Q: The target is a bacterial SnoaL-like domain-containing protein, and the binder is a 91-residue minibinder.

Target sequence: MKNSAKTVVEKMFSAFSSGDVEKFVATVSNDTVWIYHGTQIIPAGTFEKKEGVRTFFTNILERTEIINFEPQQYIVEGNMVVVLGREHQKVKRSGRELKQKWVQIYTVENDLITKMEEFATSEEVE

Starting design: SEEELEEDEKTVIKIVRELEREVFRAKEKGAKKIDFKALKRRVLKKYAGKIKRPKVRIVVRGGRLIVSFFFGDDAVARFAFDVSDLDDLLN

A model of the two together, with the target as the first chain:
């Protein structure tokens, strides 16, 4: 049975929040393209295929501890899902805590994420 | 195997972190210059024996230091660091 685009994105967020790399990679297509535009703390990157997305998530797990990951608003149009939210993280090396706002744009096809693009703030936003 | 993929990914992350540290140190010292050719050569030499499957490309373009990892023909992980405030020591 086909899942809604929102449900697929929520499954990916669940894997992300639990730190489960294999479950996370299972939510994307073989030809997925993930675009992260970067912040002053986390470098920008483009990650292709399941291997690229694994590298994306592994880099996050190695560099940060996610204290709170908070999708707040979902805008769904067909197979596209736009999510606005917040993230509270601690940089492992420095102990510095960051609170960011972000927009994540997903395309879902055949129950798999085929594209992601993320914009995030570089510093705490009150 | 999953173990080999995991080790390759850890090496990729080490390369990214080393490039990040060098850019940060250049900015922190106020020198506003970095020898990207030497940095690229040093990083590639240090990790040459540990990068078996992904090919690594390091370039500076448009004010960005870009490191790209190619897994076979198709998989690409690309990281970009802003270096627009740094001069290259080549000239």
């Amino acid at each position: 049975m086909k899942n809604s685009a929102k449900t697929v994105v929520e499954k990916m967020f669940s894997a992300f929040s639990s730190g489960d790399v294999e479950k996370f990679v299972a939510t994307v297509s073989n030809d997925t393209v993930w675009i992260y535009h970067g912040t002053q703390i986390i470098p920008a990157g483009t990650f292709e295929k399941k291997e690229g997305v694994r590298t994306f998530f592994t880099n996050i797990l190695e560099r940060t501890e996610i204290i709170n990951f908070e999708p707040q608003q979902y805008i769904v149009e067909g197979n596209m899902v736009v999510v606005l939210g917040r993230e509270h993280q601690k940089v492992k090396r420095s102990g510095r805590e960051l609170k960011q706002k972000w927009v994540q744009i997903y395309t879902v096809e055949n129950d798999l994420i085929t594209k992601m693009e993320e914009f995030a703030t570089s510093e705490e936003v009150e | 195997s999953e173990e080999e993929l995991e080790e390759d990914e850890k090496t990729v992350i080490k390369i990214v972190r080393e490039l990040e540290r060098e850019v940060f140190r250049a900015k922190e010292k106020g020198a506003k210059k970095i020898d990207f050719k030497a940095l690229k050569r040093r990083v590639l030499k240090k990790y040459a024996g540990k990068i078996k499957r992904p090919k690594v490309r390091i370039v500076v373009r448009g004010g960005r230091l870009i490191v790209s990892f190619f897994f076979g023909d198709d998989a690409v992980a690309r990281f970009a660091f802003d270096v627009s405030d740094l001069d290259d020591l080549l000239n």

How does this design sit on the target?

A: Every structure and outcome here is computed, and none is measured. The binder's third strand pairs with a target strand, its V76, R78 and A80 making backbone hydrogen bonds to target E48, T46 and A44. Binder A77 and F79 rest against target F47 and T55. Along the binder's first helix, I13 meets target N59 and E62, E20 forms a salt bridge with target R63, and R17 and R21 lie near target R93.

Q: Take each variant against its parent, the best design so far. What does R21D do in the binder's first helix?

A: It is predicted to be beneficial. Arginine puts a positive charge beside target R93, whereas aspartate packs against it and forms a salt bridge, probably turning repulsion into attraction. Binder D74 also gains a salt bridge to target K49. This variant becomes the parent.

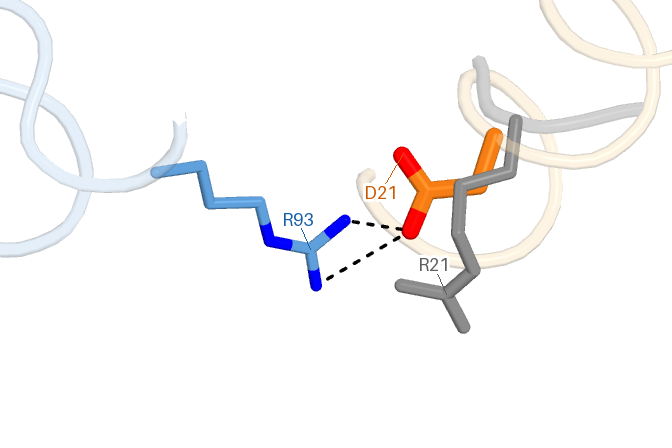
R21D beside target R93, with the old side chain gray, the new one orange and target residues blue. Here and below, any dashes link polar atoms that lie close in one sampled model; some don't hold up in repeat predictions, and the text doesn't count them.

Q: What about I13K, in the same helix?

A: Predicted affinity falls, so I13 stays. Isoleucine lies against target T58, N59 and E62, and its branched, nonpolar shape may fit there better than a flexible lysine. The variant has no reliable pose to confirm that.

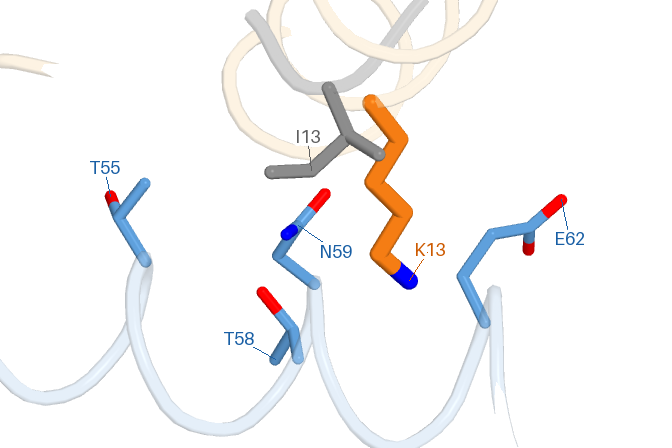
I13K with target T55, T58, N59 and E62.

Q: And E2Q and E9L in the helix, with D74L in the third strand?

A: This variant is expected to be a much weaker binder and is dropped. In the parent, E2 sits near the like-charged target E22, E9 hydrogen-bonds to target T55, and D74 pairs with target K49. Leucines cannot supply those polar bonds, but the new pose is uncertain and no single substitution can be blamed.

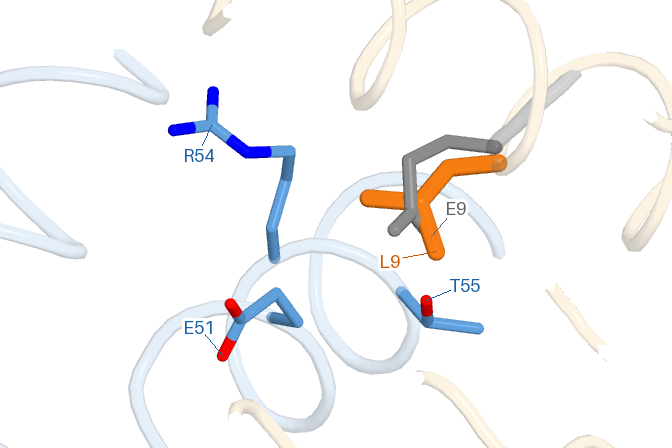
E9L laid onto the parent's pose, with target E51, R54 and T55.

Q: How does F71V, in the second strand, fare?

A: It is predicted to destabilize the complex greatly, so F71 is kept. The ring leans on target E51, and valine may be too short to replace it. With no dependable pose for the variant, the size of the loss remains unexplained.

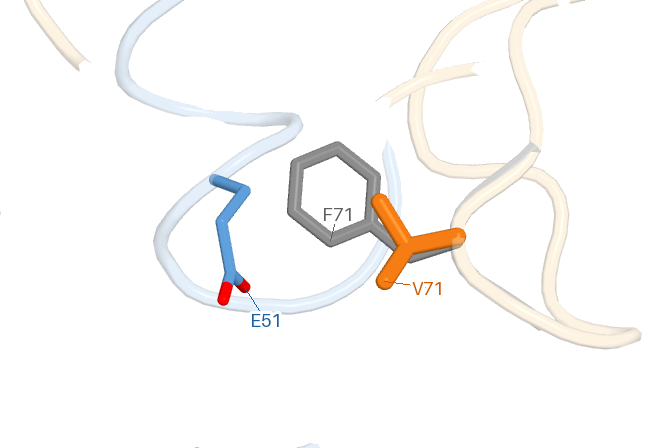
F71V laid onto the parent's pose, with target E51.

Q: Back in the helix, what does R17E do?

A: Predicted affinity rises, making this the new parent. Arginine hydrogen-bonds to the backbone of target E62 but presses against the positive target R93. Glutamate instead forms salt bridges with target R63 and R93, and binder I13 now reaches R63 too. Negative charge appears to suit this arginine patch.

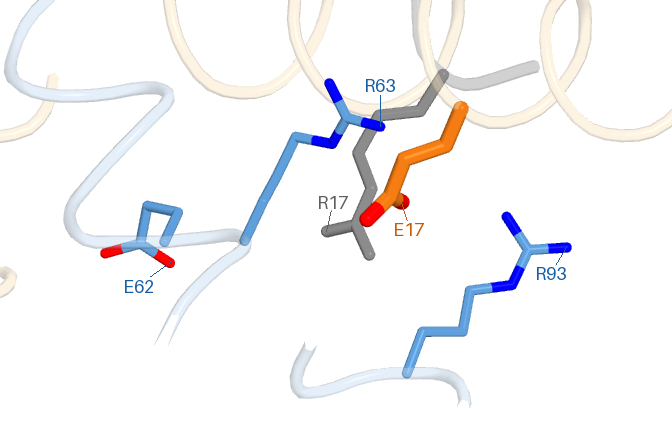
R17E with target E62, R63 and R93.

Q: What if E17Y and E20Q are combined with R78N in the third strand?

A: The variant is predicted to bind far worse, and the parent stands. Y17 still touches target R63 and R93, and Q20 hydrogen-bonds to target R63 and the I41 backbone, but the glutamates' salt bridges are gone. N78 keeps the backbone bond to target T46. Lost charge pairing is a plausible cause, though the substitutions are not separated here.

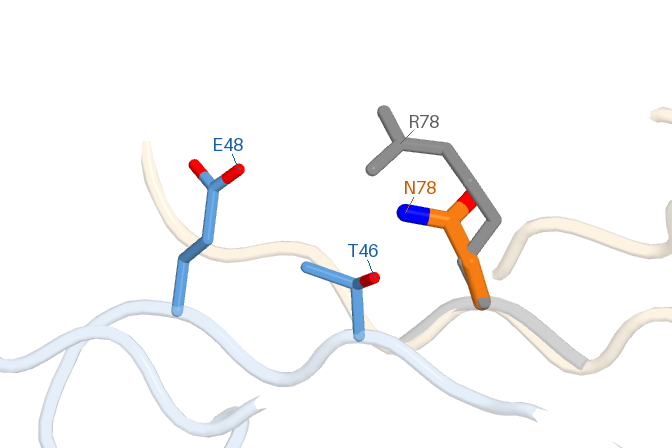
R78N with target T46 and E48.

Q: What happens with A77Q, in that strand?

A: It is predicted to be strongly deleterious and is not kept. Alanine tucks against target F47 and T55. Glutamine retains F47, trades T55 for target G52 and hydrogen-bonds to the target E48 backbone. The site may be too tight for a long polar side chain, even one that finds a bonding partner.

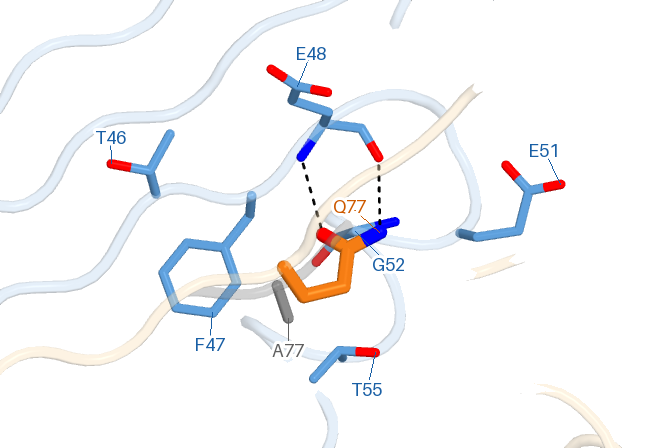
A77Q with target T46, F47, E48, E51, G52 and T55.

Q: How about I13R and R25K in the helix, plus V76K in the third strand?

A: Predicted affinity falls sharply, leaving the parent unchanged. R13 gains a salt bridge to target E62 while losing isoleucine's contact with target R63. K76 adds a salt bridge to target E48 and keeps its backbone bond, and binder position 25 makes no lasting contact either way. These contacts do not explain the loss, so new salt bridges alone are a poor guide.

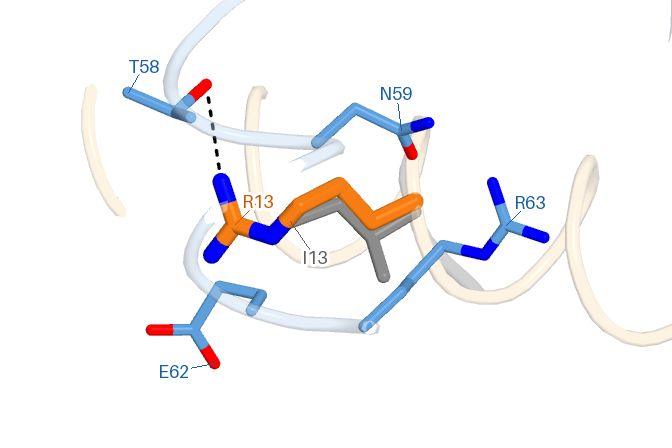
I13R with target T58, N59, E62 and R63.

Q: What does the helix substitution E20A do?

A: It is predicted to destabilize the complex, so E20 remains. In this parent the glutamate forms salt bridges with target R63 and R96. Alanine, short and uncharged, holds no steady contact, which likely accounts for the decline.

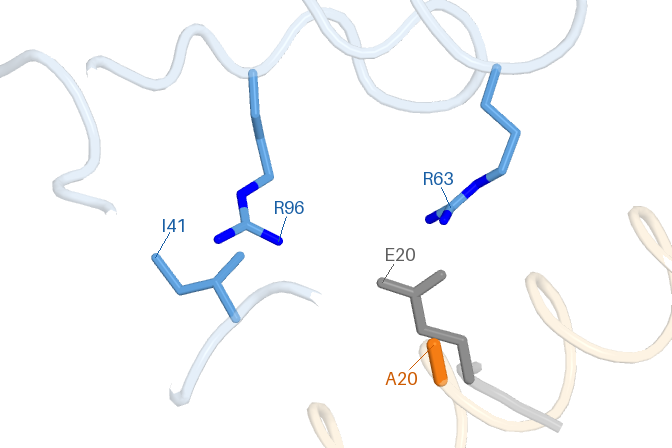
E20A with target I41, R63 and R96.

Q: And A77G, in the third strand?

A: That is predicted to be neutral, and the parent keeps alanine. Glycine only grazes target T46 and F47, but binder F69 now meets alanine's former partners, target F47 and T55, while binder E20 touches target P43. Neighbors may compensate for a missing methyl group more easily than they make room for glutamine.

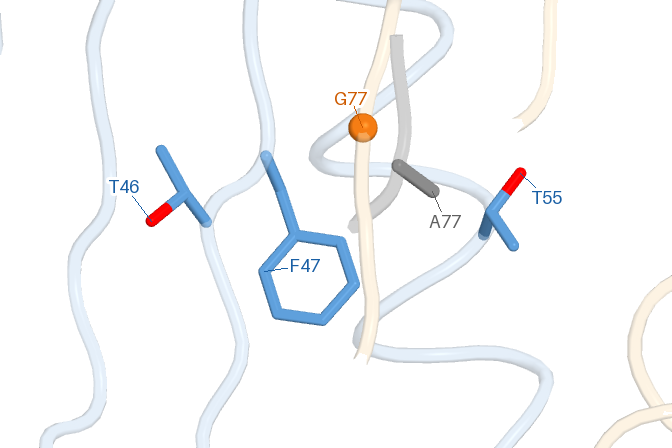
A77G with target T46, F47 and T55.

Q: What about E17Y alone?

A: A weaker binder is expected, and it is set aside. Tyrosine preserves the helix's packing against target R63 and R93 without the salt bridges, and binder I13 loses touch with R63. An aromatic ring apparently does not make up for the charge.

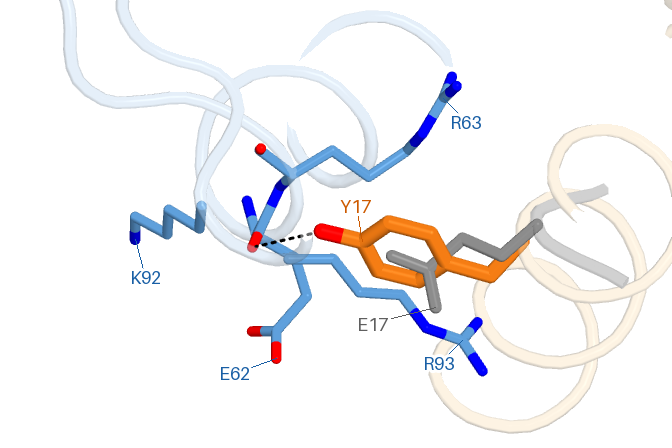
E17Y with target E62, R63, K92 and R93.

Q: What comes of E9D and E17M in the helix, with F69Y in the second strand?

A: Together they are predicted to stabilize the complex, and all pass into the new parent. Where E9 lies against target R54 and T58, the shorter D9 contacts T58 and hydrogen-bonds to target T55. Y69 also settles against T55, whereas F69 has no consistent contact, and binder K10 gains target E62. M17 keeps the packing against target R63 and R93 but gives up the salt bridges. Gains around T55 may offset that loss, though the individual contributions are unknown.

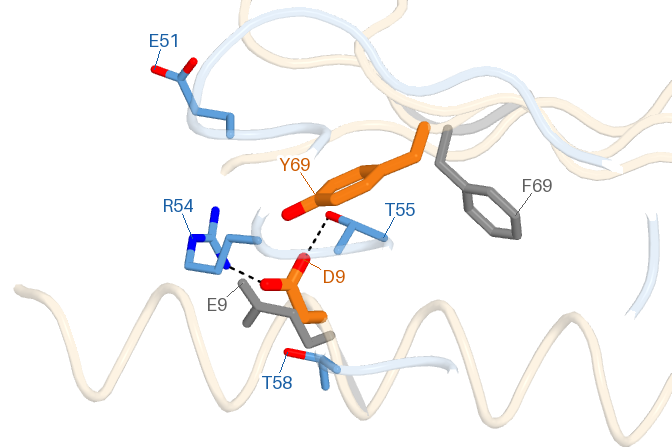
E9D and F69Y with target E51, R54, T55 and T58.

Q: How does A80D, in the third strand, compare?

A: Predicted affinity is about the same, so alanine stays. Either residue bonds to target A44 through the backbone, which probably explains why this side-chain change matters little.

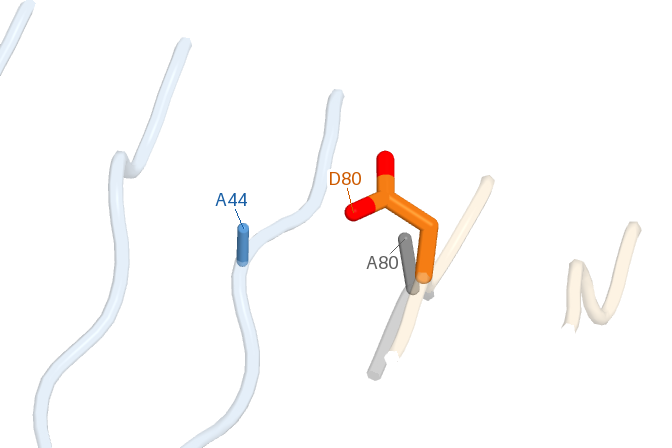
A80D with target A44.

Q: And D9W and V16Y in the helix, together with A80M?

A: The combination is predicted to be highly deleterious and is discarded. In the parent, D9 hydrogen-bonds to target T55, V16 just brushes target P43 and R63, and A80 pairs with target A44. Added bulk might crowd the interface, but the variant cannot be placed with confidence.

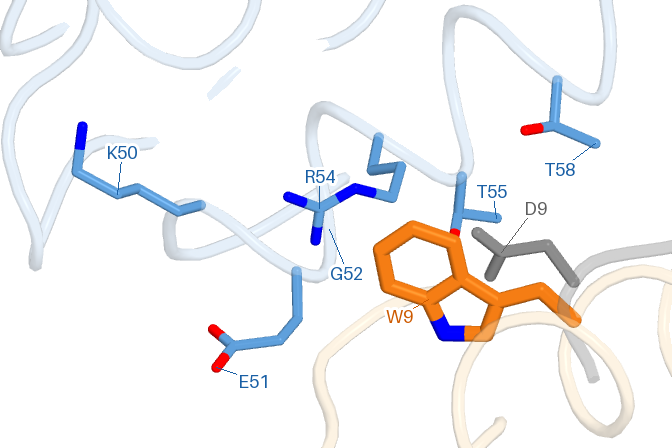
D9W with target K50, E51, G52, R54, T55 and T58.

Q: What about M17W in the helix, R64V in the second strand and A77E in the third?

A: It is predicted to bind much worse, so the parent holds. The binder adopts a different pose, in which W17 meets target N59, R63 and the I41 backbone, without methionine's contact to target R93. E77 loses alanine's packing against target F47 and T55, and binder position 64 has no stable contact before or after. A77Q makes A77E a suspect, but it is not isolated here.

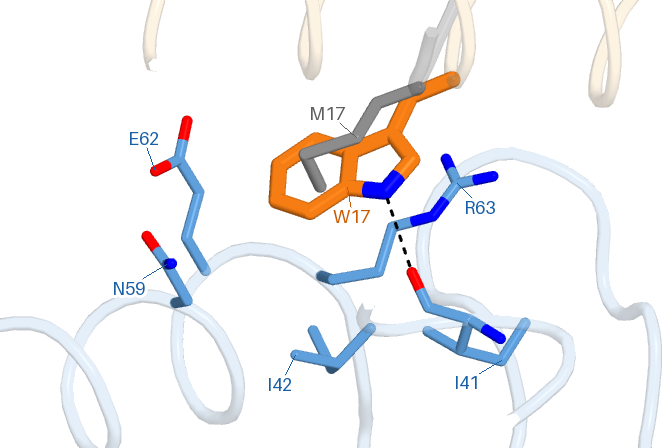
M17W with the parent laid onto the new pose, showing target I41, I42, N59, E62 and R63.

Q: What does F79V do in the third strand?

A: Predicted affinity falls, and F79 is retained. The ring spans target F47, T55 and N59, whereas valine reaches target P43 and F47. Binder K10 and F81 also lose their packing, although D74 gains a salt bridge to target K49. The larger side chain seems to fill this space better.

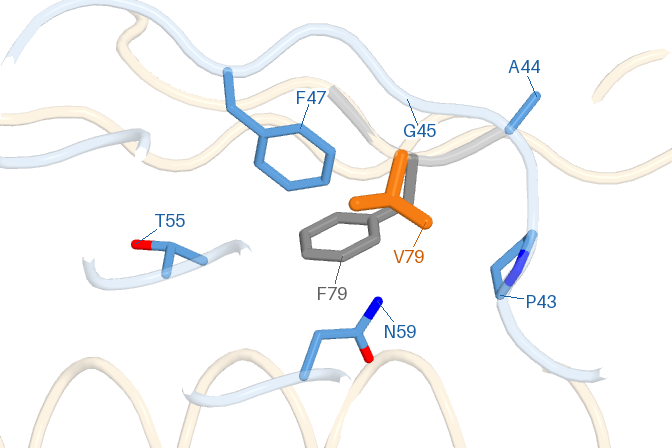
F79V with target P43, A44, G45, F47, T55 and N59.

Q: And E20A in the current parent?

A: Here it is expected to give a far weaker binder, so it is not adopted. Alanine loses the salt bridge to target R63 and the packing against target P43, and binder F79 parts from target N59. The penalty may be larger than before because M17, unlike E17, cannot offer R63 another negative charge.

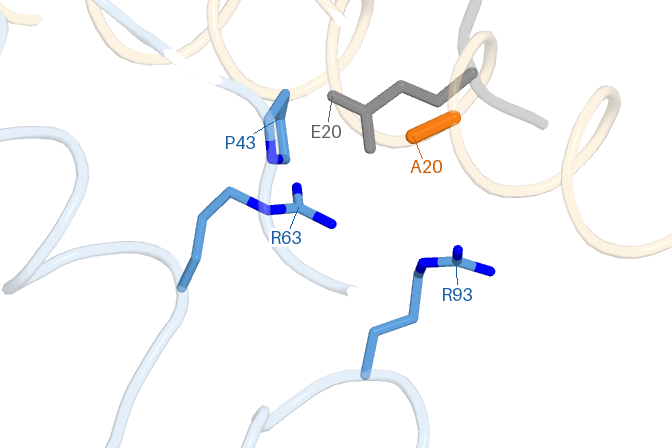
E20A with target P43, R63 and R93.

Q: Which design is best overall?

A: The one carrying E9D, R17M, R21D and F69Y relative to the start. It is predicted to bind far better than the starting design, and its interface is modelled with confidence.

Final design: SEEELEEDDKTVIKIVMELEDEVFRAKEKGAKKIDFKALKRRVLKKYAGKIKRPKVRIVVRGGRLIVSYFFGDDAVARFAFDVSDLDDLLN

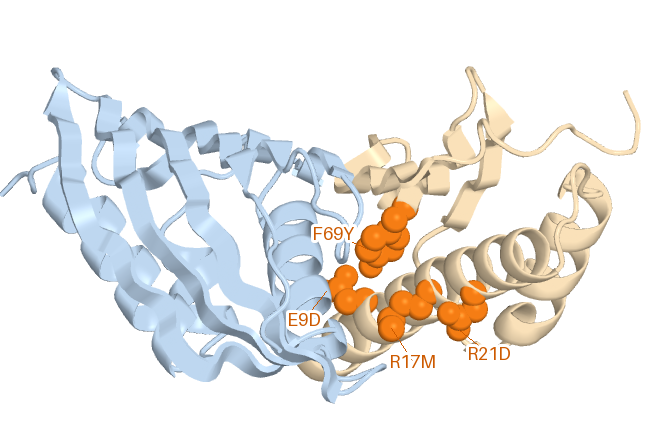
The whole final complex, with the target pale blue, the binder pale orange and the side chains that differ from the start as orange spheres.

Q: What does this target want from a binder?

A: The predictions favor a strand paired with target A44 to E48, beside a helix that offers acidic side chains at binder positions 20 and 21 to target R63 and R93. At binder position 17, glutamate does better than arginine or tyrosine. Methionine there is supported only in company with D9 and Y69, which meet target T55.

For packing, they favor isoleucine at binder position 13, phenylalanine over valine at 71 and 79, and a small residue at 77, while 80 accepts alanine or aspartate. They argue against placing positive charge near target R93, removing the binder's E20, or putting long polar side chains at binder positions 13 and 77.